# A nanobody against the UPF0235 protein M2A_0704

The surface covered by this nanobody consisted mainly of β-strands and neighboring loops, with a helix at one edge. It offered exposed backbone for hydrogen bonding and a small nonpolar patch bordered by charged side chains. The target was the UPF0235 protein M2A_0704 from Tepidicaulis. Every structure and every verdict on binding here came from computation, not measurement.

Target sequence: MSGGPEKAGEKGAGLRSHPEGLALTLKVVPGAKASRIDGWEEDADGSPLLRLRVSAAPEKGKANGAVLKLLAKSLGLPAGRLRVLSGQTGRTKVVLIEDAQRQEGGALTARLEAAARKK

Starting nanobody: QVQLQESGGGLVQAGGSLRLSCAASGITISDRALAWYRQTPGKQRERIAIIDAVGMTSYVDSVKGRFTISRDDAKNTMYLQMNSLIPEDTAVYYCNLIYFNGRKGESFWGRGTQVTVSS

Predicted structure:
């Protein structure tokens, strides 16, 4: 599993290539007192997840809008650039940042890291 | 063995309507993002509508208000309702399934269906 040209689990490696842009996996905590980006973590397989929390209720579907708003604000992008690729009802979501170039990955990662520190 | 099959294209008078279908096999469309593209000769393929995994839709300005993307996950089929057609809508229309397998992104494409709008 490990040893390929791209290592899962490293900071900055959480934004992965997609033909339509860059994708990332989120771990979402609903029902928090305030919305914030917590930072990167790894799942059991070493794959990177961006942990974030939203104040929206934990009821099915209500957190999705809040997640996209928070992520867009943290990236400095219009919300219309973000698409949920999977995870409609779960706490783990895959999100596409549309039209993000490979060279933008570093800047976008830095914005997410900065957002995690400010909160 | 993923296949996407468009249908419903054809010749229609300006002002008329068509409904395109995209039936998927070899993959379920539930919890996946889907899109319609179109291409005229000599131009690059253009994404005109997208419906993401949570049901949020987006359209390019030239079709907004006239075209509606939808999905029927039970039938494993996506649709494009096309109203108030104009000759500029003449193109080959492609359906697209946007997929991320955990390591890299993929897009699956149909073979296309011709829509011709006569004045």
């Amino acid at each position: 599993m490990s040893g390929g040209p791209e290592k899962a689990g490293e900071k900055g490696a959480g934004l992965r290539s997609h033909p339509e842009g860059l994708a990332l996996t989120l771990k979402v905590v609903p029902g928090a007192k305030a919305s914030r980006i917590d930072g990167w973590e790894e799942d059991a397989d070493g794959s990177p997840l961006l942990r974030l929390r939203v104040s929206a209720a934990p009821e099915k579907g209500k957190a999705n809008g809040a997640v996209l708003k928070l992520l867009a604000k943290s990236l400095g992008l219009p919300a219309g650039r973000l698409r949920v690729l999977s995870g409609q009802t779960g706490r783990t979501k895959v999100v596409l940042i549309e039209d993000a170039q490979r060279q933008e990955g570093g800047a976008l990662t830095a914005r997410l890291e900065a957002a995690a520190r400010k909160k | 063995q993923v296949q996407l099959q468009e249908s419903g294209g054809g010749l229609v008078q300006a002002g008329g309507s068509l409904r395109l279908s995209c039936a998927a096999s070899g993959i379920t469309i539930s919890d996946r993002a889907l899109a319609w593209y179109r291409q005229t000769p000599g131009k690059q393929r253009e994404r005109i509508a997208i419906i993401d995994a949570v049901g949020m839709t987006s359209y390019v300005d030239s079709v907004k208000g006239r075209f509606t993307i939808s999905r029927d996950d039970a039938k494993n089929t996506m649709y494009l309702q096309m109203n108030s057609l104009i000759p500029e809508d003449t193109a080959v229309y492609y359906c697209n399934l946007i997929y991320f397998n955990g390591r890299k992104g993929e897009s699956f494409w149909g073979r296309g269906t011709q829509v011709t709008v006569s004045s």

Residues are numbered sequentially along each chain, not by an antibody scheme. In the starting model, the binder's CDR1 and CDR2 loops lay along the target from Arg83 to Gln88, while CDR3 reached target Arg16, Ser17 and His18. From the binder's framework, Tyr37 hydrogen-bonded to target Glu20, and Arg47 formed salt bridges with target Glu20 and Glu98. Each variant was made from, and compared with, the best design so far, called the working design.

## 1. D31T+D52W

The predicted effect of D31T+D52W was strongly negative. Binder Asp31 had hydrogen-bonded to the backbone of target Gly87 and Gln88. Binder Asp52 had done the same at target Val84 while resting against Arg83. The variant could not be placed reliably on the target, so its contacts were unknown. Losing both carboxylates, or fitting a bulky indole beside the strand, may have been responsible.

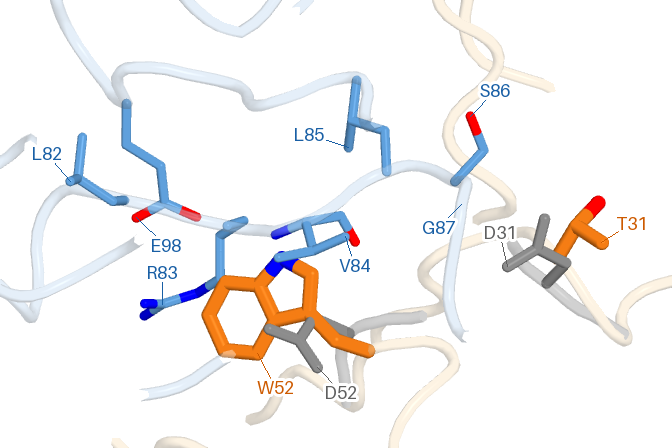
D31T+D52W laid onto the earlier pose near target Arg83 to Gly87, with old side chains gray, new ones orange and target residues blue. In every panel, a dashed line is a polar contact in that particular model; some don't hold up in repeat predictions, and the text doesn't count them.

## 2. Y99V+G102D

Y99V+G102D was disfavored by the calculation. The backbone of binder Tyr99 had hydrogen-bonded to target His18, and binder Gly102 had only grazed target Arg16. No dependable arrangement emerged for the variant. Because neither position had relied on close side-chain packing with the target, an altered CDR3 shape was a plausible cause.

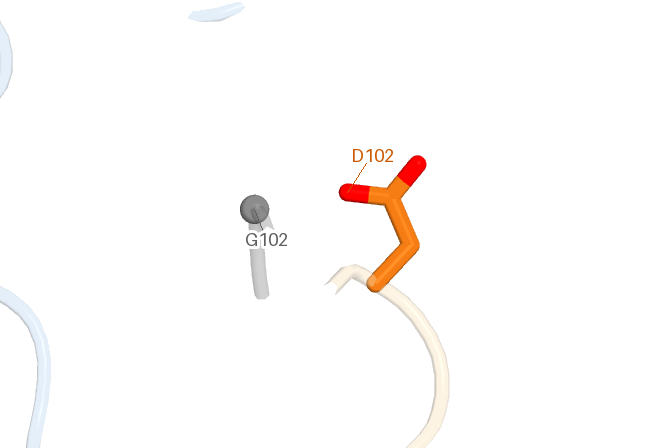
G102D laid onto the earlier pose, with no target residue near enough to draw.

## 3. G105F

G105F had a negative predicted effect. Binder Gly105 had shared a backbone hydrogen bond with target Ser17, and with phenylalanine there the binder's placement became uncertain. The ring may have lacked room in this design, where binder Phe100 already covered the nearby target residues His18, Ala23 and Val94.

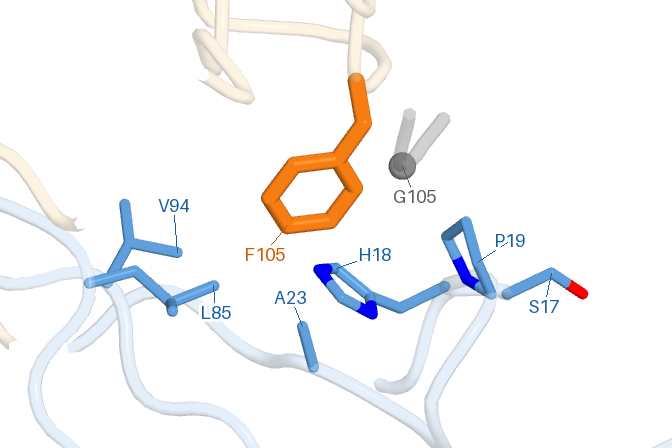
G105F beside target Ser17, His18, Ala23, Leu85 and Val94.

## 4. D52E+G105Q

The calculation strongly disfavored D52E+G105Q. Both binder positions had bonded to target backbone, Asp52 at Val84 and Gly105 at Ser17, and the variant gave no trustworthy complex. Glutamate kept the charge but carried it farther out, while glutamine removed the flexibility of glycine. Either could have upset these distance-sensitive bonds.

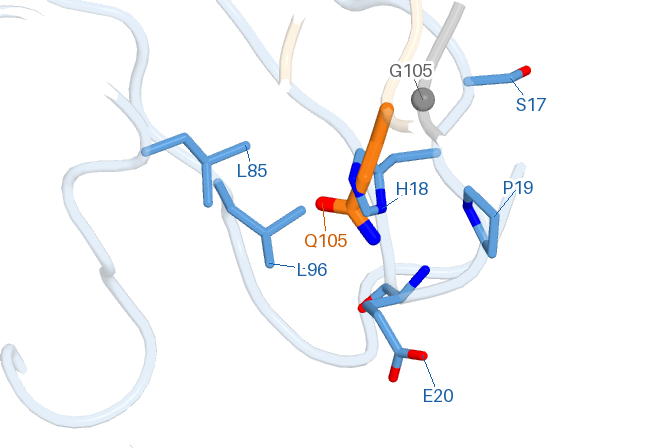
G105Q superimposed on the earlier pose near target Ser17, His18, Pro19 and Glu20.

## 5. D52S+A53V

For D52S+A53V, the predicted effect was large and negative. Binder Ala53 had paired its backbone with that of target Val84 and nestled against Val84 and Leu85, next to the hydrogen bond from binder Asp52. The new contacts could not be established. Serine may have been too short to replace aspartate, or branched valine too wide for so close an approach. The starting nanobody remained the working design.

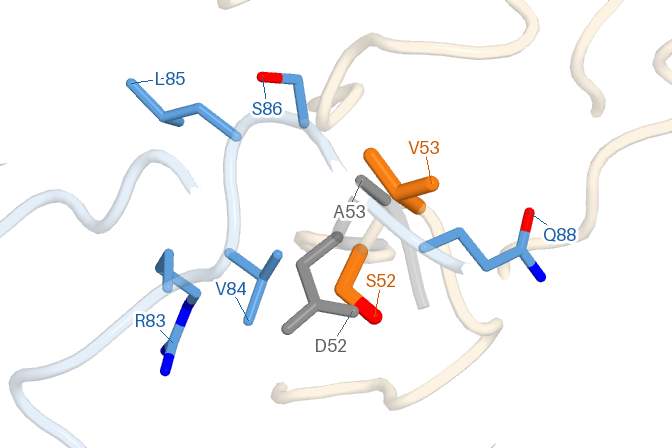
D52S+A53V laid onto the earlier pose along target Arg83, Val84, Leu85 and Ser86.

## 6. V54I+F100D

V54I+F100D was strongly favored by the calculation. Binder Ile54 met the same target residues as the valine had: Asn64, Val84 and Gln88. Binder Phe100 had covered target Arg16, His18, Ala23 and Val94, whereas Asp100 formed a salt bridge with Arg16 and still touched His18 and Val94. Binder Arg103 also no longer sat close to the like charge of target Arg16.

Better charge matching was a likely explanation, although the larger isoleucine may have contributed. Both mutations entered the working design.

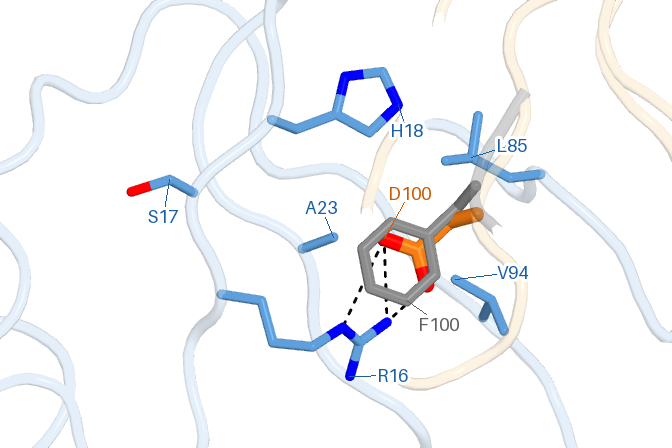
F100D among target Arg16, His18, Ala23 and Val94.

## 7. G102E+S107Y

G102E+S107Y had a strongly negative predicted effect. Binder Gly102 had by now gained a backbone hydrogen bond to target Arg16. Glu102 lost it and lay near target Asp45, where repulsion would be expected. Binder Tyr107 leaned on target His18 and Pro19, whereas serine had only brushed Pro19 and Glu20. The whole binder shifted, and its Asp52 lost hold of target Val84, so the added packing came with disruption elsewhere.

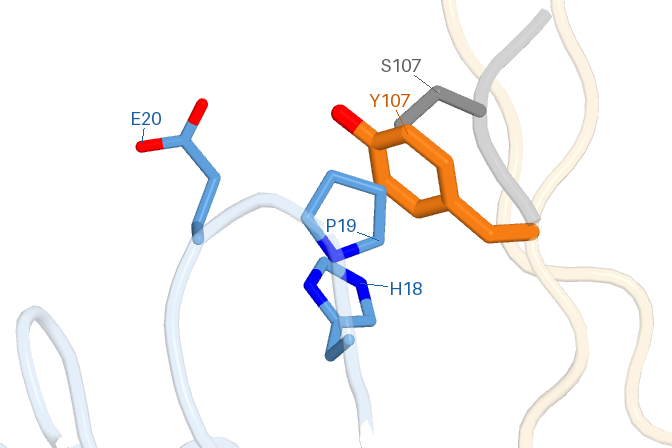
S107Y next to target His18, Pro19 and Glu20.

## 8. A53S+S107R

The calculation heavily disfavored A53S+S107R. Binder Ser53 kept the backbone pairing with target Val84 and added a hydrogen bond there, but lost alanine's packing against Val84, Leu85 and Ser86. Binder Arg107 reached target Pro19 and formed a salt bridge with Glu20. The new polar bonds may not have repaid the loss of a snug nonpolar fit, though neither mutation was tested alone.

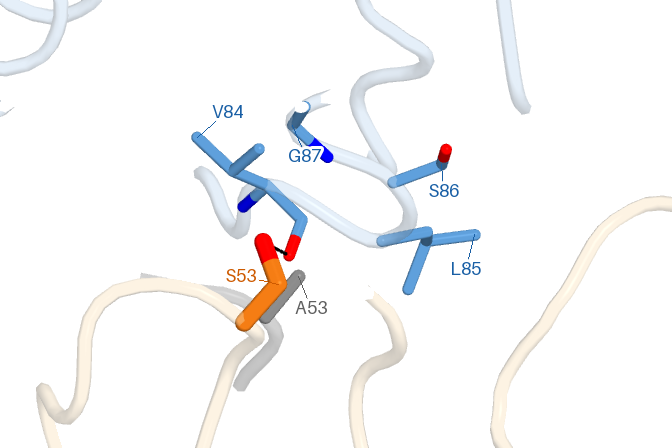
A53S against target Val84, Leu85, Ser86 and Gly87.

## 9. D100Y+E106Y

The predicted effect of D100Y+E106Y was negative. Binder Tyr100 lay against target Arg16, Ala23 and Val94 but could not retain the salt bridge to Arg16. Binder position 106, previously in faint contact, gained a backbone hydrogen bond to target His18. Meanwhile, binder Tyr37, Asp52 and Gly102 lost their hydrogen bonds to the target. These polar losses probably outweighed the gains.

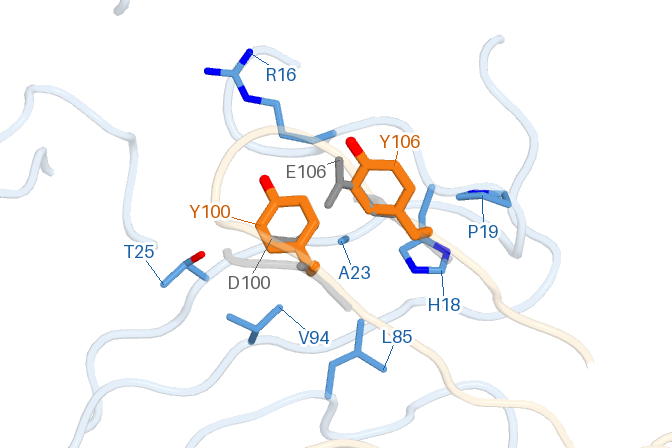
D100Y+E106Y near target Arg16, His18, Pro19, Ala23 and Val94.

## 10. I98N

I98N was strongly disfavored. Binder Ile98 had rested on target Leu85, and with asparagine the calculation found no convincing placement. The result suggested a need for a nonpolar side chain here, since burying an amide is costly unless it finds hydrogen-bond partners.

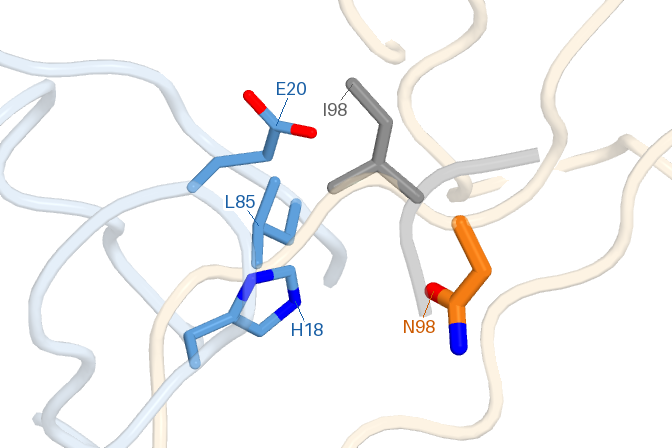
I98N superimposed on the earlier pose near target His18, Glu20 and Leu85.

## 11. G105F

G105F, made this time alongside Ile54 and Asp100, had a positive predicted effect. Binder Gly105 had only skimmed target His18 and Pro19, but Phe105 spread across Arg16, Ser17, His18, Ala23, Leu85 and Val94. Binder Ile98 exchanged its contact with target Leu85 for His18 and Pro19.

The same mutation had been disfavored in variant 3, when binder Phe100 occupied much of this patch. The smaller Asp100 had probably left room for a ring arriving from another position, an example of how a mutation's value can depend on its neighbors. G105F was carried forward.

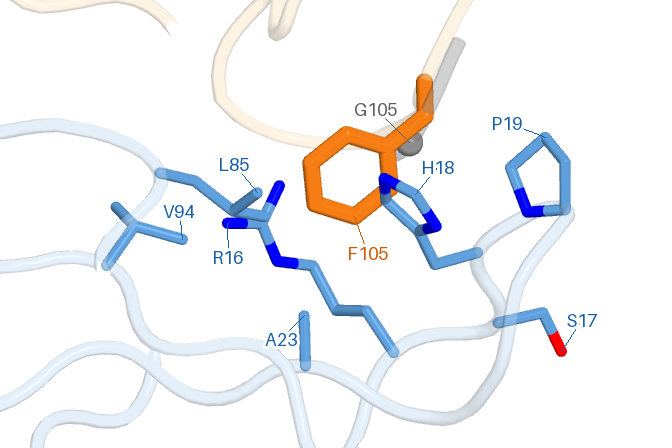
G105F among target Arg16, Ser17, His18, Ala23, Leu85 and Val94.

## 12. G55Y+S58G

The calculation favored G55Y+S58G. Binder Gly55 had made no steady contact, and Tyr55 only just reached target Gln88. Binder Gly58 gave up serine's hydrogen bond to target Arg83, while binder Ile50 regained contact with that arginine. Elsewhere, the salt bridge from binder Arg47 to target Glu20 gave way to simple packing. These changes did not clearly explain the gain. Both mutations joined the working design.

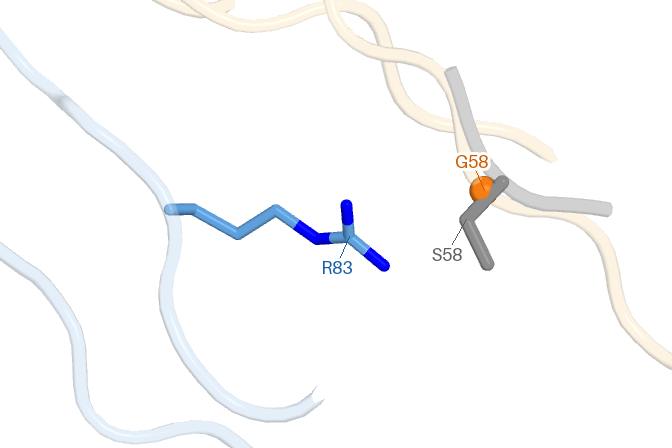
S58G beside target Arg83.

## 13. I98Q+D100S

For I98Q+D100S, the predicted effect was strongly negative. Binder Gln98 hydrogen-bonded to target His18 but lost isoleucine's contact with Pro19. Binder Ser100 lacked the salt bridge to target Arg16 and made only glancing contact with Ser86 and Val94. Both losses agreed with earlier variants at these positions, but their shares could not be separated.

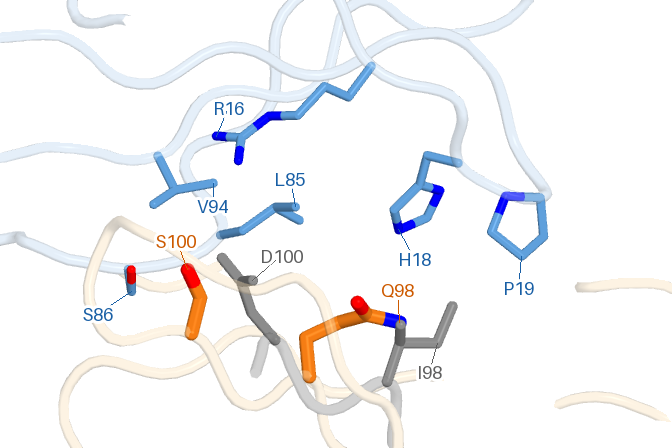
I98Q+D100S near target Arg16, His18, Pro19, Ser86 and Val94.

## 14. I98L

I98L was disfavored by the calculation. Binder Leu98 touched target His18 and Pro19 just as isoleucine had, although binder Phe105 lost contact with target Ser17. Nonpolar character alone therefore seemed insufficient. The branching of isoleucine close to the backbone may have helped to position the rest of CDR3.

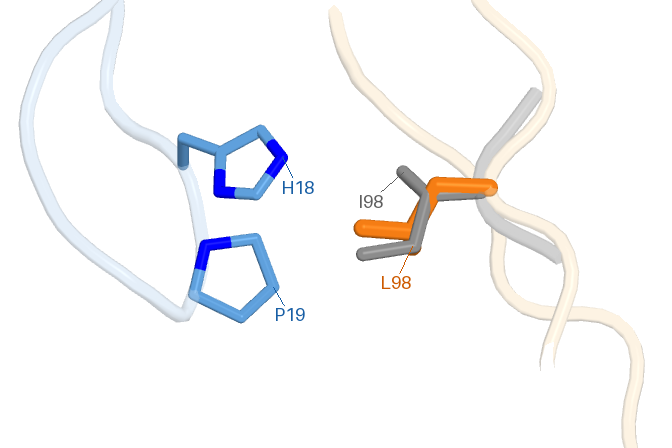
I98L against target His18 and Pro19.

## 15. Y55F+F105W

Y55F+F105W produced a large negative predicted effect. Binder Phe55 grazed target Gln88, as tyrosine had. Binder Trp105 covered much the same patch as phenylalanine, also reaching target Val94 and hydrogen-bonding to the backbone of Ser17. The contacts did not account for the outcome, and either the larger ring or the missing hydroxyl could have mattered.

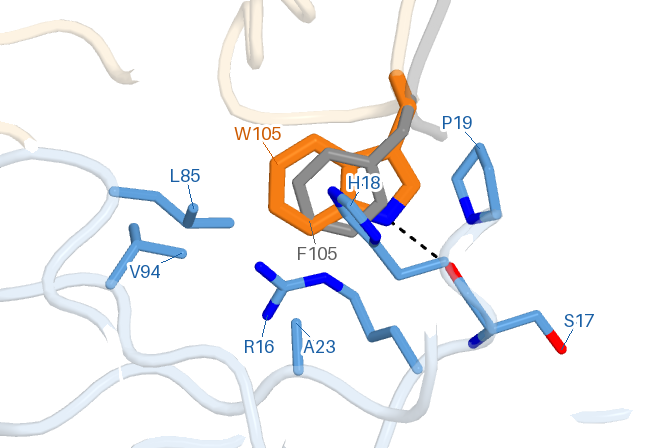
F105W among target Arg16, Ser17, His18, Ala23, Leu85 and Val94.

## 16. D31S+G58D

The calculation strongly disfavored D31S+G58D. Binder Asp31 had pressed against target Ser86 and Gly87 and bonded to the backbone of Gly87 and Gln88. Ser31 made only a backbone-to-backbone bond with Gly87. Binder Asp58 gained a salt bridge to target Arg83, but binder Arg47 now lay near that same positive charge, and binder Asp52 lost its contacts with target Val84. The new ion pair apparently did not compensate for a looser fit along the target's backbone.

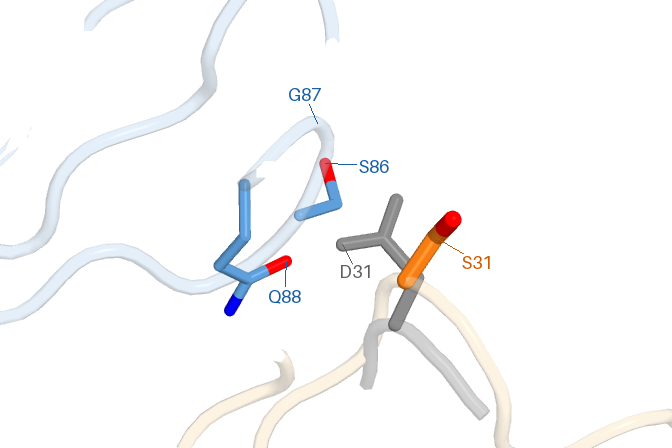
D31S beside target Ser86, Gly87 and Gln88.

## The resulting design and what the target asked for

The best design was variant 12, carrying V54I+G55Y+S58G+F100D+G105F. It was strongly favored over the starting nanobody, and its interface was predicted with confidence.

Final sequence: QVQLQESGGGLVQAGGSLRLSCAASGITISDRALAWYRQTPGKQRERIAIIDAIYMTGYVDSVKGRFTISRDDAKNTMYLQMNSLIPEDTAVYYCNLIYDNGRKFESFWGRGTQVTVSS

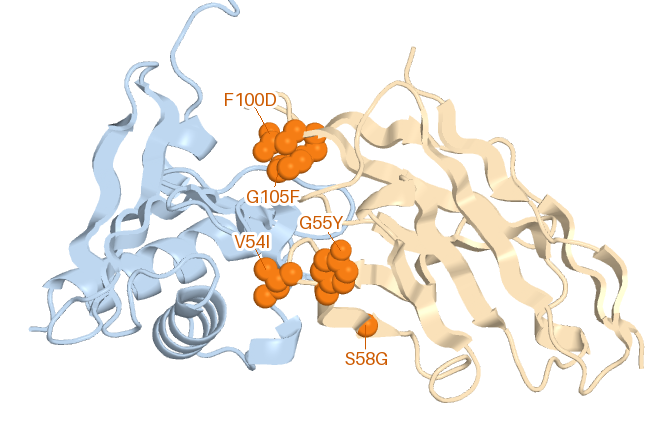
The whole final complex, with the target pale blue, the binder pale orange and side chains that differ from the start as orange spheres.

Along the target from Arg83 to Gln88, the predictions favored keeping short binder side chains: Asp31 and Asp52 to hydrogen-bond with backbone, and Ala53 to approach Val84 closely. Every variant that altered them was strongly disfavored, though each carried two mutations. Binder Ala33, Ile50 and Ile54 added packing, while framework Tyr37 and Arg47 met the target's glutamates. Binder Tyr55 and Gly58 were favored as a pair, for unclear reasons.

In CDR3, the predictions favored isoleucine at 98 against target His18 and Pro19, an aspartate at 100 facing target Arg16, and phenylalanine at 105 over the patch around target Ala23 and Leu85. They argued against a polar residue or even leucine at 98, and against rings at both 100 and 105. Variants with an acid at 102, tryptophan at 105 or a large residue at 107 were also disfavored, although none of these changes was isolated. Above all, the predictions did not reward a new salt bridge or aromatic contact when the fit along the target's backbone loosened with it.